Q: The target is an S24 family peptidase from Lactobacillus, possibly just one domain of it.

Target sequence: MSNRKKLPKNLEKLSPDDFMLIPLLESLKLGVNNFAPSNIADYIKIYHPTKFDKSHSLFAVKCKDNNLEPQIFKNDIMIIHPQQTAKFGDIVAFKTPYSITFGKVIDAGHVGFVNKKSQYFPGAKVDLGIVGRVISVRRVL

Starting binder, a 94-residue minibinder: MSEEIAEEILEILEEARRAKEEIEEEMAKVQFAYINFLININESRLTEEEYEEVERIERRYERIMDRAFRALRALKRLIRRLEELVEELEEEEE

The predicted pose of the binder on its target:
């Protein structure tokens, strides 16, 4: 009876299962209902950074306007880490009285829109509005 | 006899797949609750004591989720290896 042998063990297979699913929200809203089923459009695979860190807190939102061009286009998928701090140049989600919207930090503690003409809105000194930072963008062509 | 063993392996494989899906679902529920908490907290209005507690909760959450992810990854690998074994056994019997 012959013994069967498999291929040499040094041909270790790379696992396609080393990803996480994060929620893609229809919109990022004020309040606690962001993850209600009606507000989850899809789930996105991201390659898991195996050693880390804050990857278990990520979520995504599709960009709905042109205010972040040319860095982020309408329909780009923004991958967001929830946080209340940011540095100059970061793209952040922040609160307004009516909604949560996105802008680029353009001085110490202020948030402004970046568009074709780089329009600027001064933020509050305390900046009570930042709720997340865009850490990467996925664009489907 | 070997048919009975293959059937048992297939039953185990289906149970493992169901467990994987259940674990993924529960991890998502915990994750969503935690992210909502982070989005709605106002750190500037916490006492020093409350801020430290939030930081401890964050570290504990990330550690638990990391361990759960590693366990899930191991389960996914086991499932794939069992699928490959079943496929090899079926080809050998042909």

What is the site like?

A: It spans strands and loops, mixing hydrophobic side chains with polar and charged ones. The starting binder has no reliable placement there. Every structure and outcome here is a computed prediction, not a laboratory measurement.

Q: The best design so far is the template for each mutant. Would R80E, in the binder's second helix, be worth keeping?

A: Not especially; predicted binding barely changes. Glu80 finds no lasting partner.

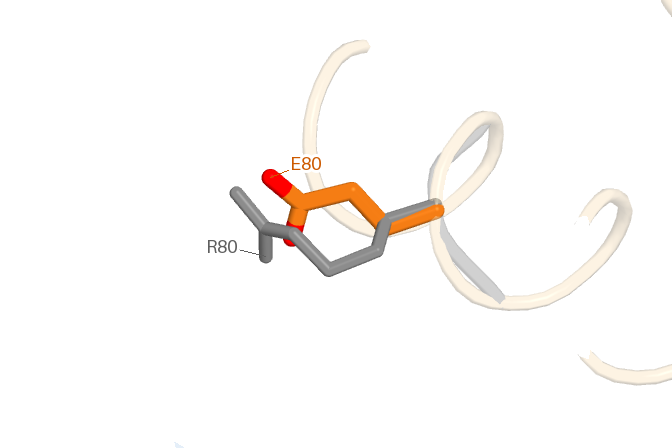
R80E, with no target residue nearby; close-ups show old side chains gray, new ones orange and target residues blue. These views use one predicted model apiece and draw its polar contacts as dashes; the text follows the consensus of the predictions, so the two can differ.

Q: Does N42S+R77K, in the loop and second helix, hold the target as well?

A: About as well, by prediction. Neither new residue makes steady contact.

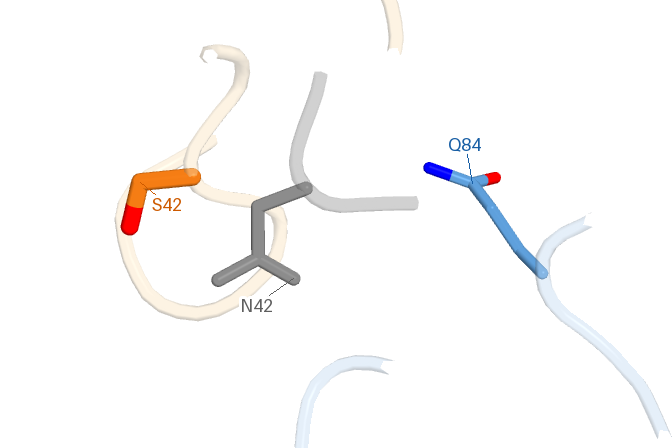
N42S beside target Gln84.

Q: Tell me whether L38D+N40Y+E84L, spanning both helices, affects binding.

A: It seems to: predicted binding weakens. With no reliable pose, the cause is unclear.

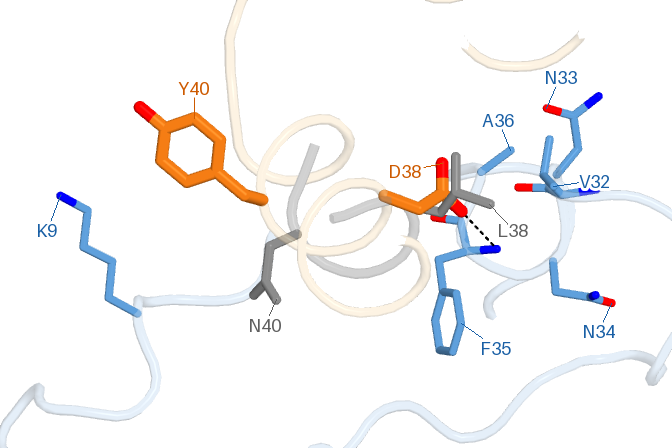
L38D+N40Y near target Val32, Asn34 and Phe35.

Q: Is E92L, near the binder's C-terminus, worth adopting?

A: Not especially; modelled binding hardly moves, and the placement stays uncertain.

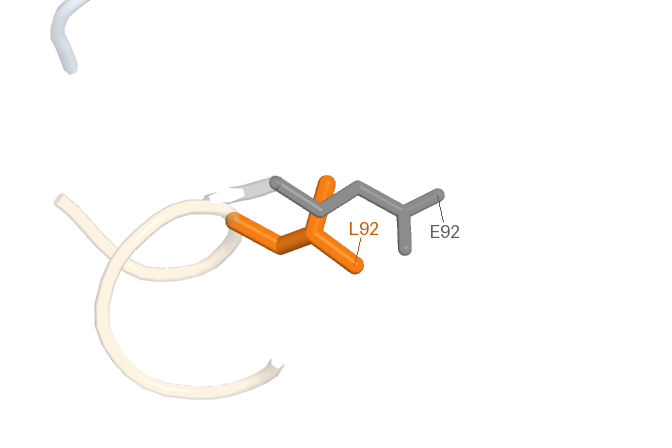
E92L, with no target residue nearby.

Q: Lys76, in the second helix, has no defined partner. Does K76R hold on as well?

A: Yes, and even better in the model, so it becomes the template. Arg76 lies against target Asp17 and Phe19 and hydrogen-bonds to their backbone. Its guanidinium group probably reaches carbonyls that lysine's single amine cannot bridge.

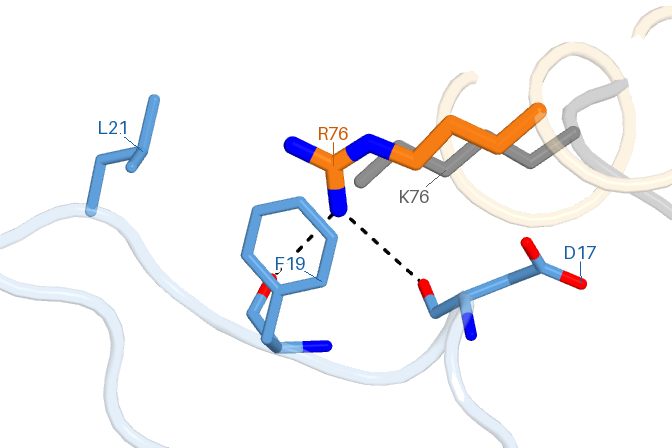
K76R with target Asp17, Phe19 and Leu21.

Q: In the first helix, Phe32 touches target Pro23, Phe35 and Ile40, while Ile35 touches target Phe35, Ser57, Phe59 and Pro82. Does F32M+I35V affect binding?

A: Predicted binding weakens. Met32 keeps only target Phe35, Val35 keeps Phe59 and Pro82, and the binder's loop loses its hydrogen bonds to target Gln84. Shrinking both together may loosen the packing.

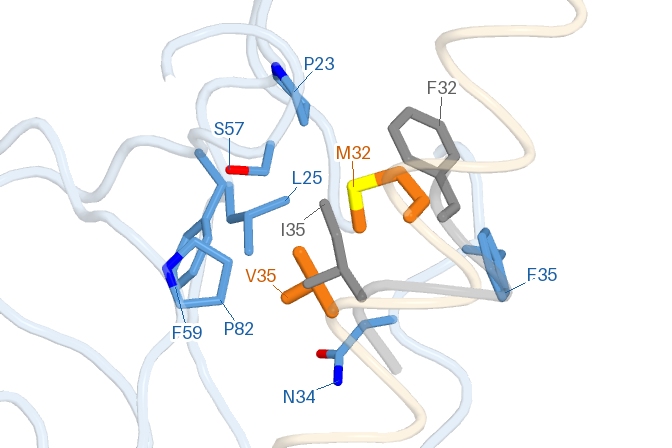
F32M+I35V with target Pro23, Phe35, Phe59 and Pro82.

Q: Leu38 rests on target Pro82, and Glu62 on target Ser55. Would L38Y+E62K be worth keeping?

A: Yes, predicted binding improves greatly, making this the template. Tyr38 covers target Pro82, Gln83 and Gln84, hydrogen-bonding to Gln84 through both backbone and side chain. Binder Arg45 gains a salt bridge to target Asp127. Lys62 only grazes target Asp53 and His56, so tyrosine looks the likelier contributor, though neither substitution is isolated.

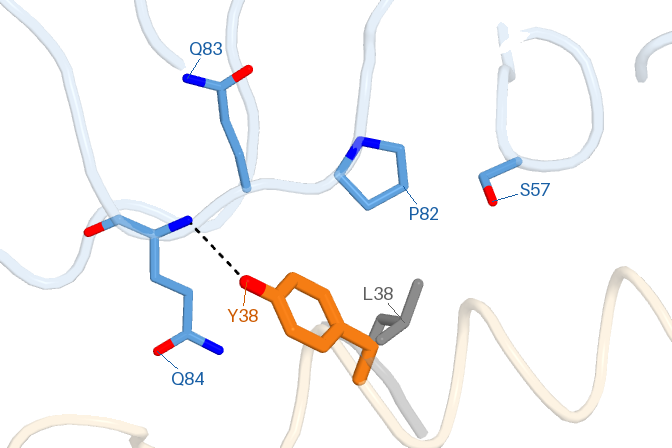
L38Y with target Pro82, Gln83 and Gln84.

Q: Phe32 now also reaches target Tyr43, while Lys62 and Arg76 sit as described. Does F32L+K62L+R76Q hold on as well?

A: No, far less well in the prediction. Leu32 misses target Tyr43, Leu62 meets target Phe52 and Lys54, and Gln76 merely touches target Pro16. Binder Phe69 also leaves target Asp18 and Phe19. Losing arginine's backbone hydrogen bonds plausibly explains part of the drop.

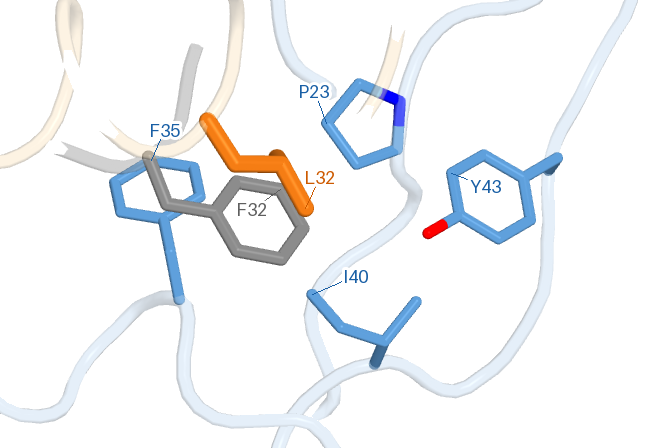
F32L with target Pro23, Phe35, Ile40 and Tyr43.

Q: Gln31 hydrogen-bonds to the backbone of target His56 and Leu58, Ile35 sits among its earlier partners, and Lys62 makes glancing contact. Does Q31M+I35V+K62Y affect binding?

A: It seems to: modelled binding improves, and this becomes the template. Met31 packs against target Pro23 and Ser57, and Val35 retains isoleucine's partners. Tyr62 lies along target Lys54, His56 and Ser57, hydrogen-bonding to the serine, while binder Glu58 pairs with Lys54. Broader packing may outweigh glutamine's lost bonds, but the credit cannot be divided.

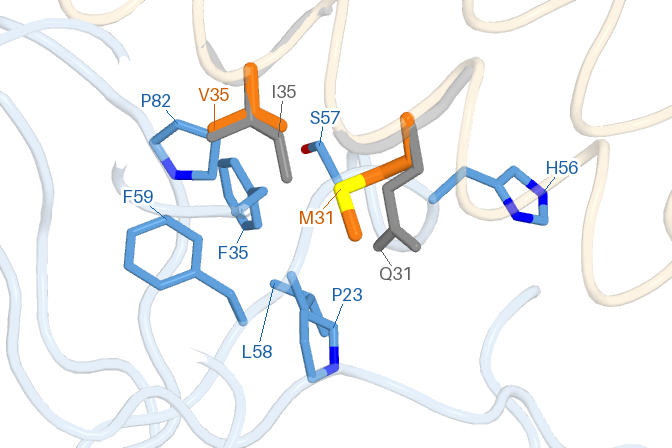
Q31M+I35V with target Pro23, Phe35, Ser57 and Phe59.

Q: Ser44, in the binder's loop, just brushes target Asp127. Is S44G worth adopting?

A: No, predicted binding declines sharply. Gly44 has no steady partner, and Tyr38 loses its hydrogen bonds to target Gln84. Glycine's flexibility may unsettle that neighbouring stretch.

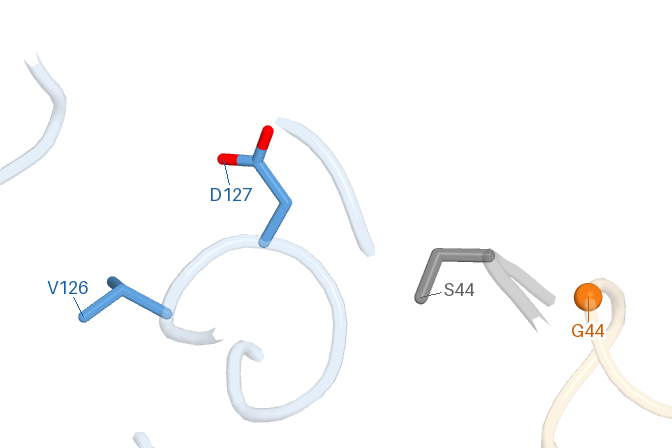
S44G near target Val126 and Asp127.

Q: Glu24 grazes target Leu21, Val35 sits against target Phe35 and Phe59, and Arg80 touches target Pro16 and pairs with Asp17. Does E24V+V35L+R80L hold on as well?

A: No, it is expected to hold less well. Leu35 keeps the same partners, but Val24 and Leu80 have none, and Tyr62 loses its bond to target Ser57. The missing salt bridge may contribute, although Arg80 was dispensable before the pose settled.

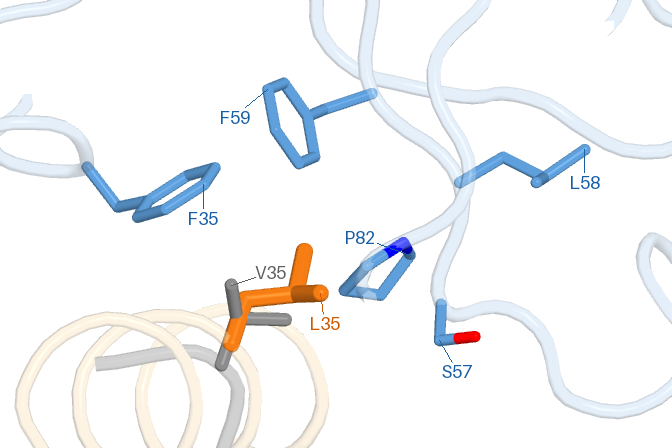
V35L with target Phe35, Ser57, Phe59 and Pro82.

Q: Glu14 and Ile79, one in each helix, have no steady partners. Does E14R+I79M affect binding?

A: Predicted binding weakens greatly. Neither replacement touches the target steadily, though Met31 slips off target Pro23 and Val35 off target Ser57. Direct contacts don't explain this; the helices may pack together differently.

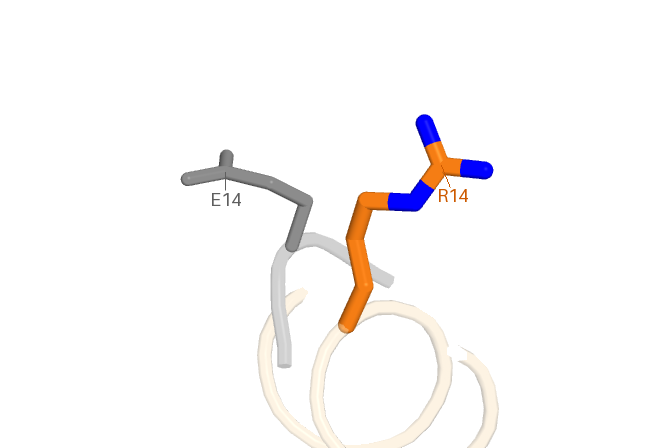
E14R, with no target residue nearby.

Q: Phe32 touches target Pro23, Phe35, Ile40 and Tyr43. Would F32M alone be worth keeping?

A: Not especially; computed binding barely changes, so Phe32 stays. Met32 retains all but Ile40, suggesting that a long hydrophobic side chain can replace the ring in this template.

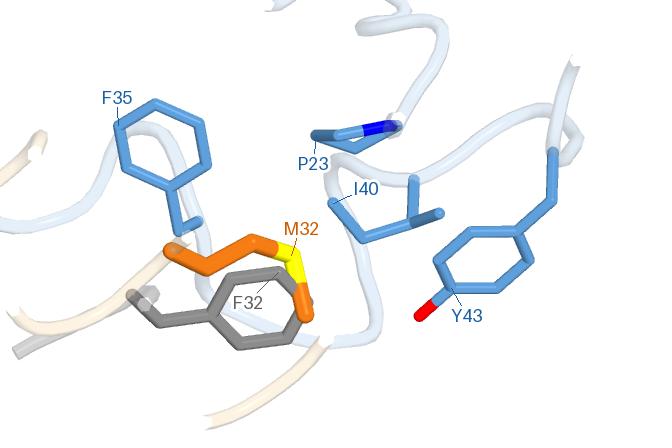
F32M with target Pro23, Phe35, Ile40 and Tyr43.

Q: Glu83, in the second helix, has no lasting contact. Does E83I hold on as well?

A: No, modelled binding is much weaker. Ile83 meets target Leu11 and Ser15, but the pose shifts, separating Phe32 from target Tyr43 and Glu58 from target Lys54. The new hydrophobic contact may pull the binder out of position.

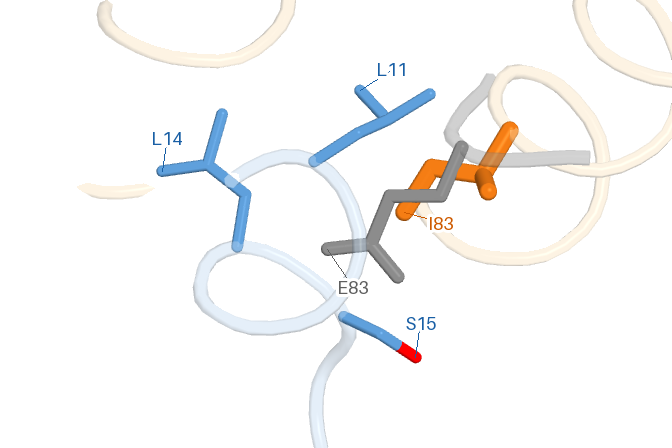
E83I with target Leu11, Leu14 and Ser15.

Q: Tyr38, Ile41 and Glu43 all hydrogen-bond to target Gln84 through their backbones. Does Y38W+I41V+E43R affect binding?

A: Predicted binding falls steeply. Those bonds survive, but Trp38 loses target Pro82, Gln83 and tyrosine's side-chain bond, and Glu58 loses target Lys54. Tryptophan may fit poorly, though the other substitutions could be responsible.

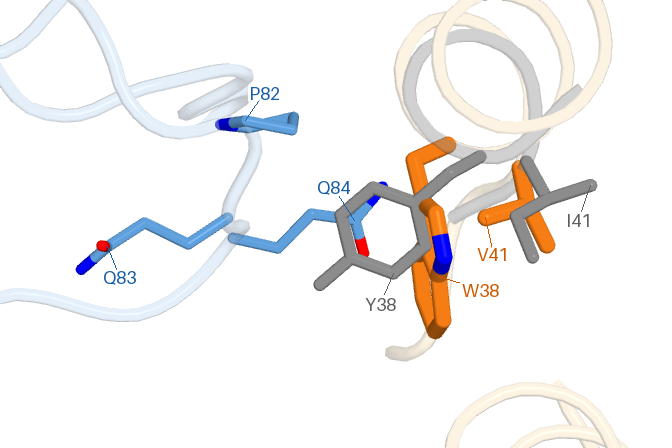
Y38W+I41V with target Pro82, Gln83 and Gln84.

Q: Glu43 also rests against target Gln84. Is E43R worth adopting by itself?

A: No, predicted binding declines greatly, so this substitution could account for the previous drop. Arg43 still touches Gln84, here without the backbone bond, and Glu58 again loses target Lys54. Since that backbone bond survived before, the charge reversal near binder Arg45 is a likelier common cause.

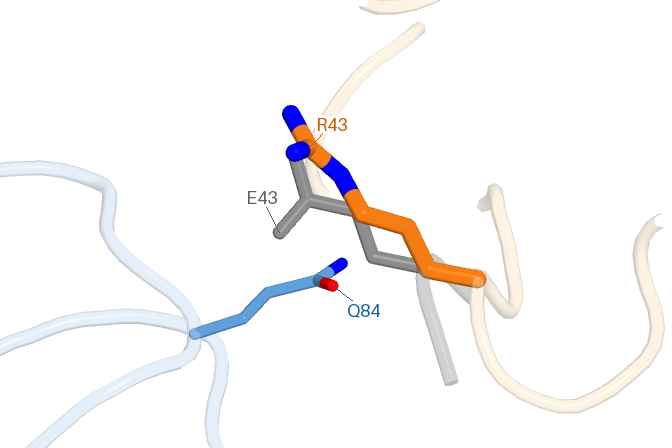
E43R beside target Gln84.

Q: Phe32 lies in its hydrophobic patch, Tyr38 bonds to target Gln84, and Arg45 pairs with target Asp127. Does F32M+Y38F+R45N hold on as well?

A: No, less well in the model. Met32 again misses target Ile40. Phe38 keeps the packing but lacks the hydroxyl that bonds to Gln84's backbone, and Asn45 forms no salt bridge. F32M alone is neutral, so these polar losses are the likelier cause.

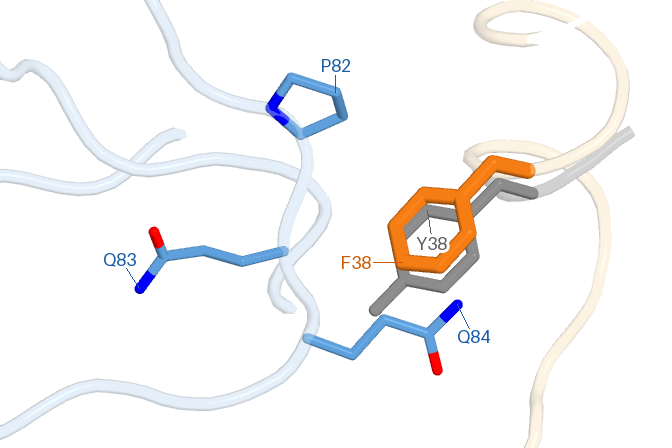
Y38F with target Pro82, Gln83 and Gln84.

Q: Lys20, in the first helix, has no steady partner. Does K20R affect binding?

A: It doesn't appear to in the prediction. Arg20 keeps the charge and likewise makes no lasting contact.

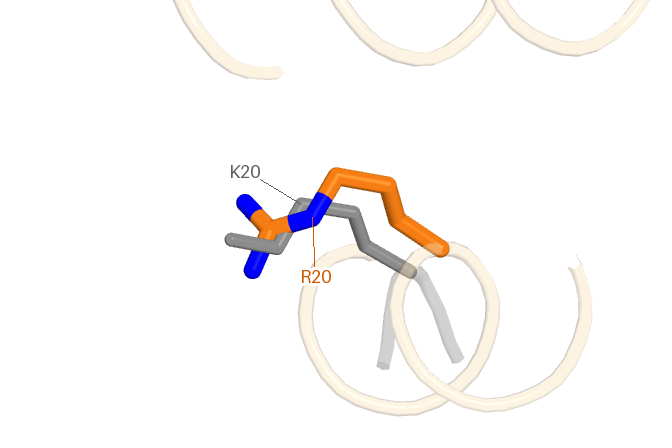
K20R, with no target residue nearby.

Q: Which design is best overall?

A: The template carrying Q31M+I35V+L38Y+E62Y+K76R. It has a confidently modelled interface and is predicted to bind far better than the start.

Final sequence: MSEEIAEEILEILEEARRAKEEIEEEMAKVMFAYVNFYININESRLTEEEYEEVERIERRYYRIMDRAFRALRALRRLIRRLEELVEELEEEEE

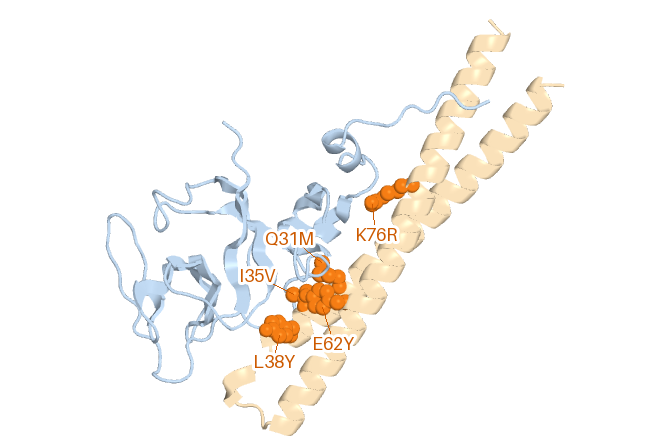
The final complex, target pale blue and binder pale orange, with side chains that differ from the start as orange spheres.

Q: What does this target want from a binder?

A: The predictions favor hydrophobic side chains at binder positions 31, 32 and 35, covering target Pro23, Phe35, Tyr43 and Phe59. Position 32 accepts phenylalanine or, in the best template, methionine. They favor Tyr38 and Tyr62, whose rings pack while their hydroxyls bond to target Gln84 and Ser57. Phe69 rests on target Phe19 and Met20, and Arg76 grips the backbone of target Asp17 and Phe19.

Complementary charges complete the modelled interface: binder Arg45, Glu58, Arg73 and Arg80 pair with target Asp127, Lys54, Asp18 and Asp17, respectively.

The predictions disfavor glycine at binder position 44, arginine at 43 and isoleucine at 83. They also caution against assuming that a residue with little target contact is free to change, since it may help hold the others in place.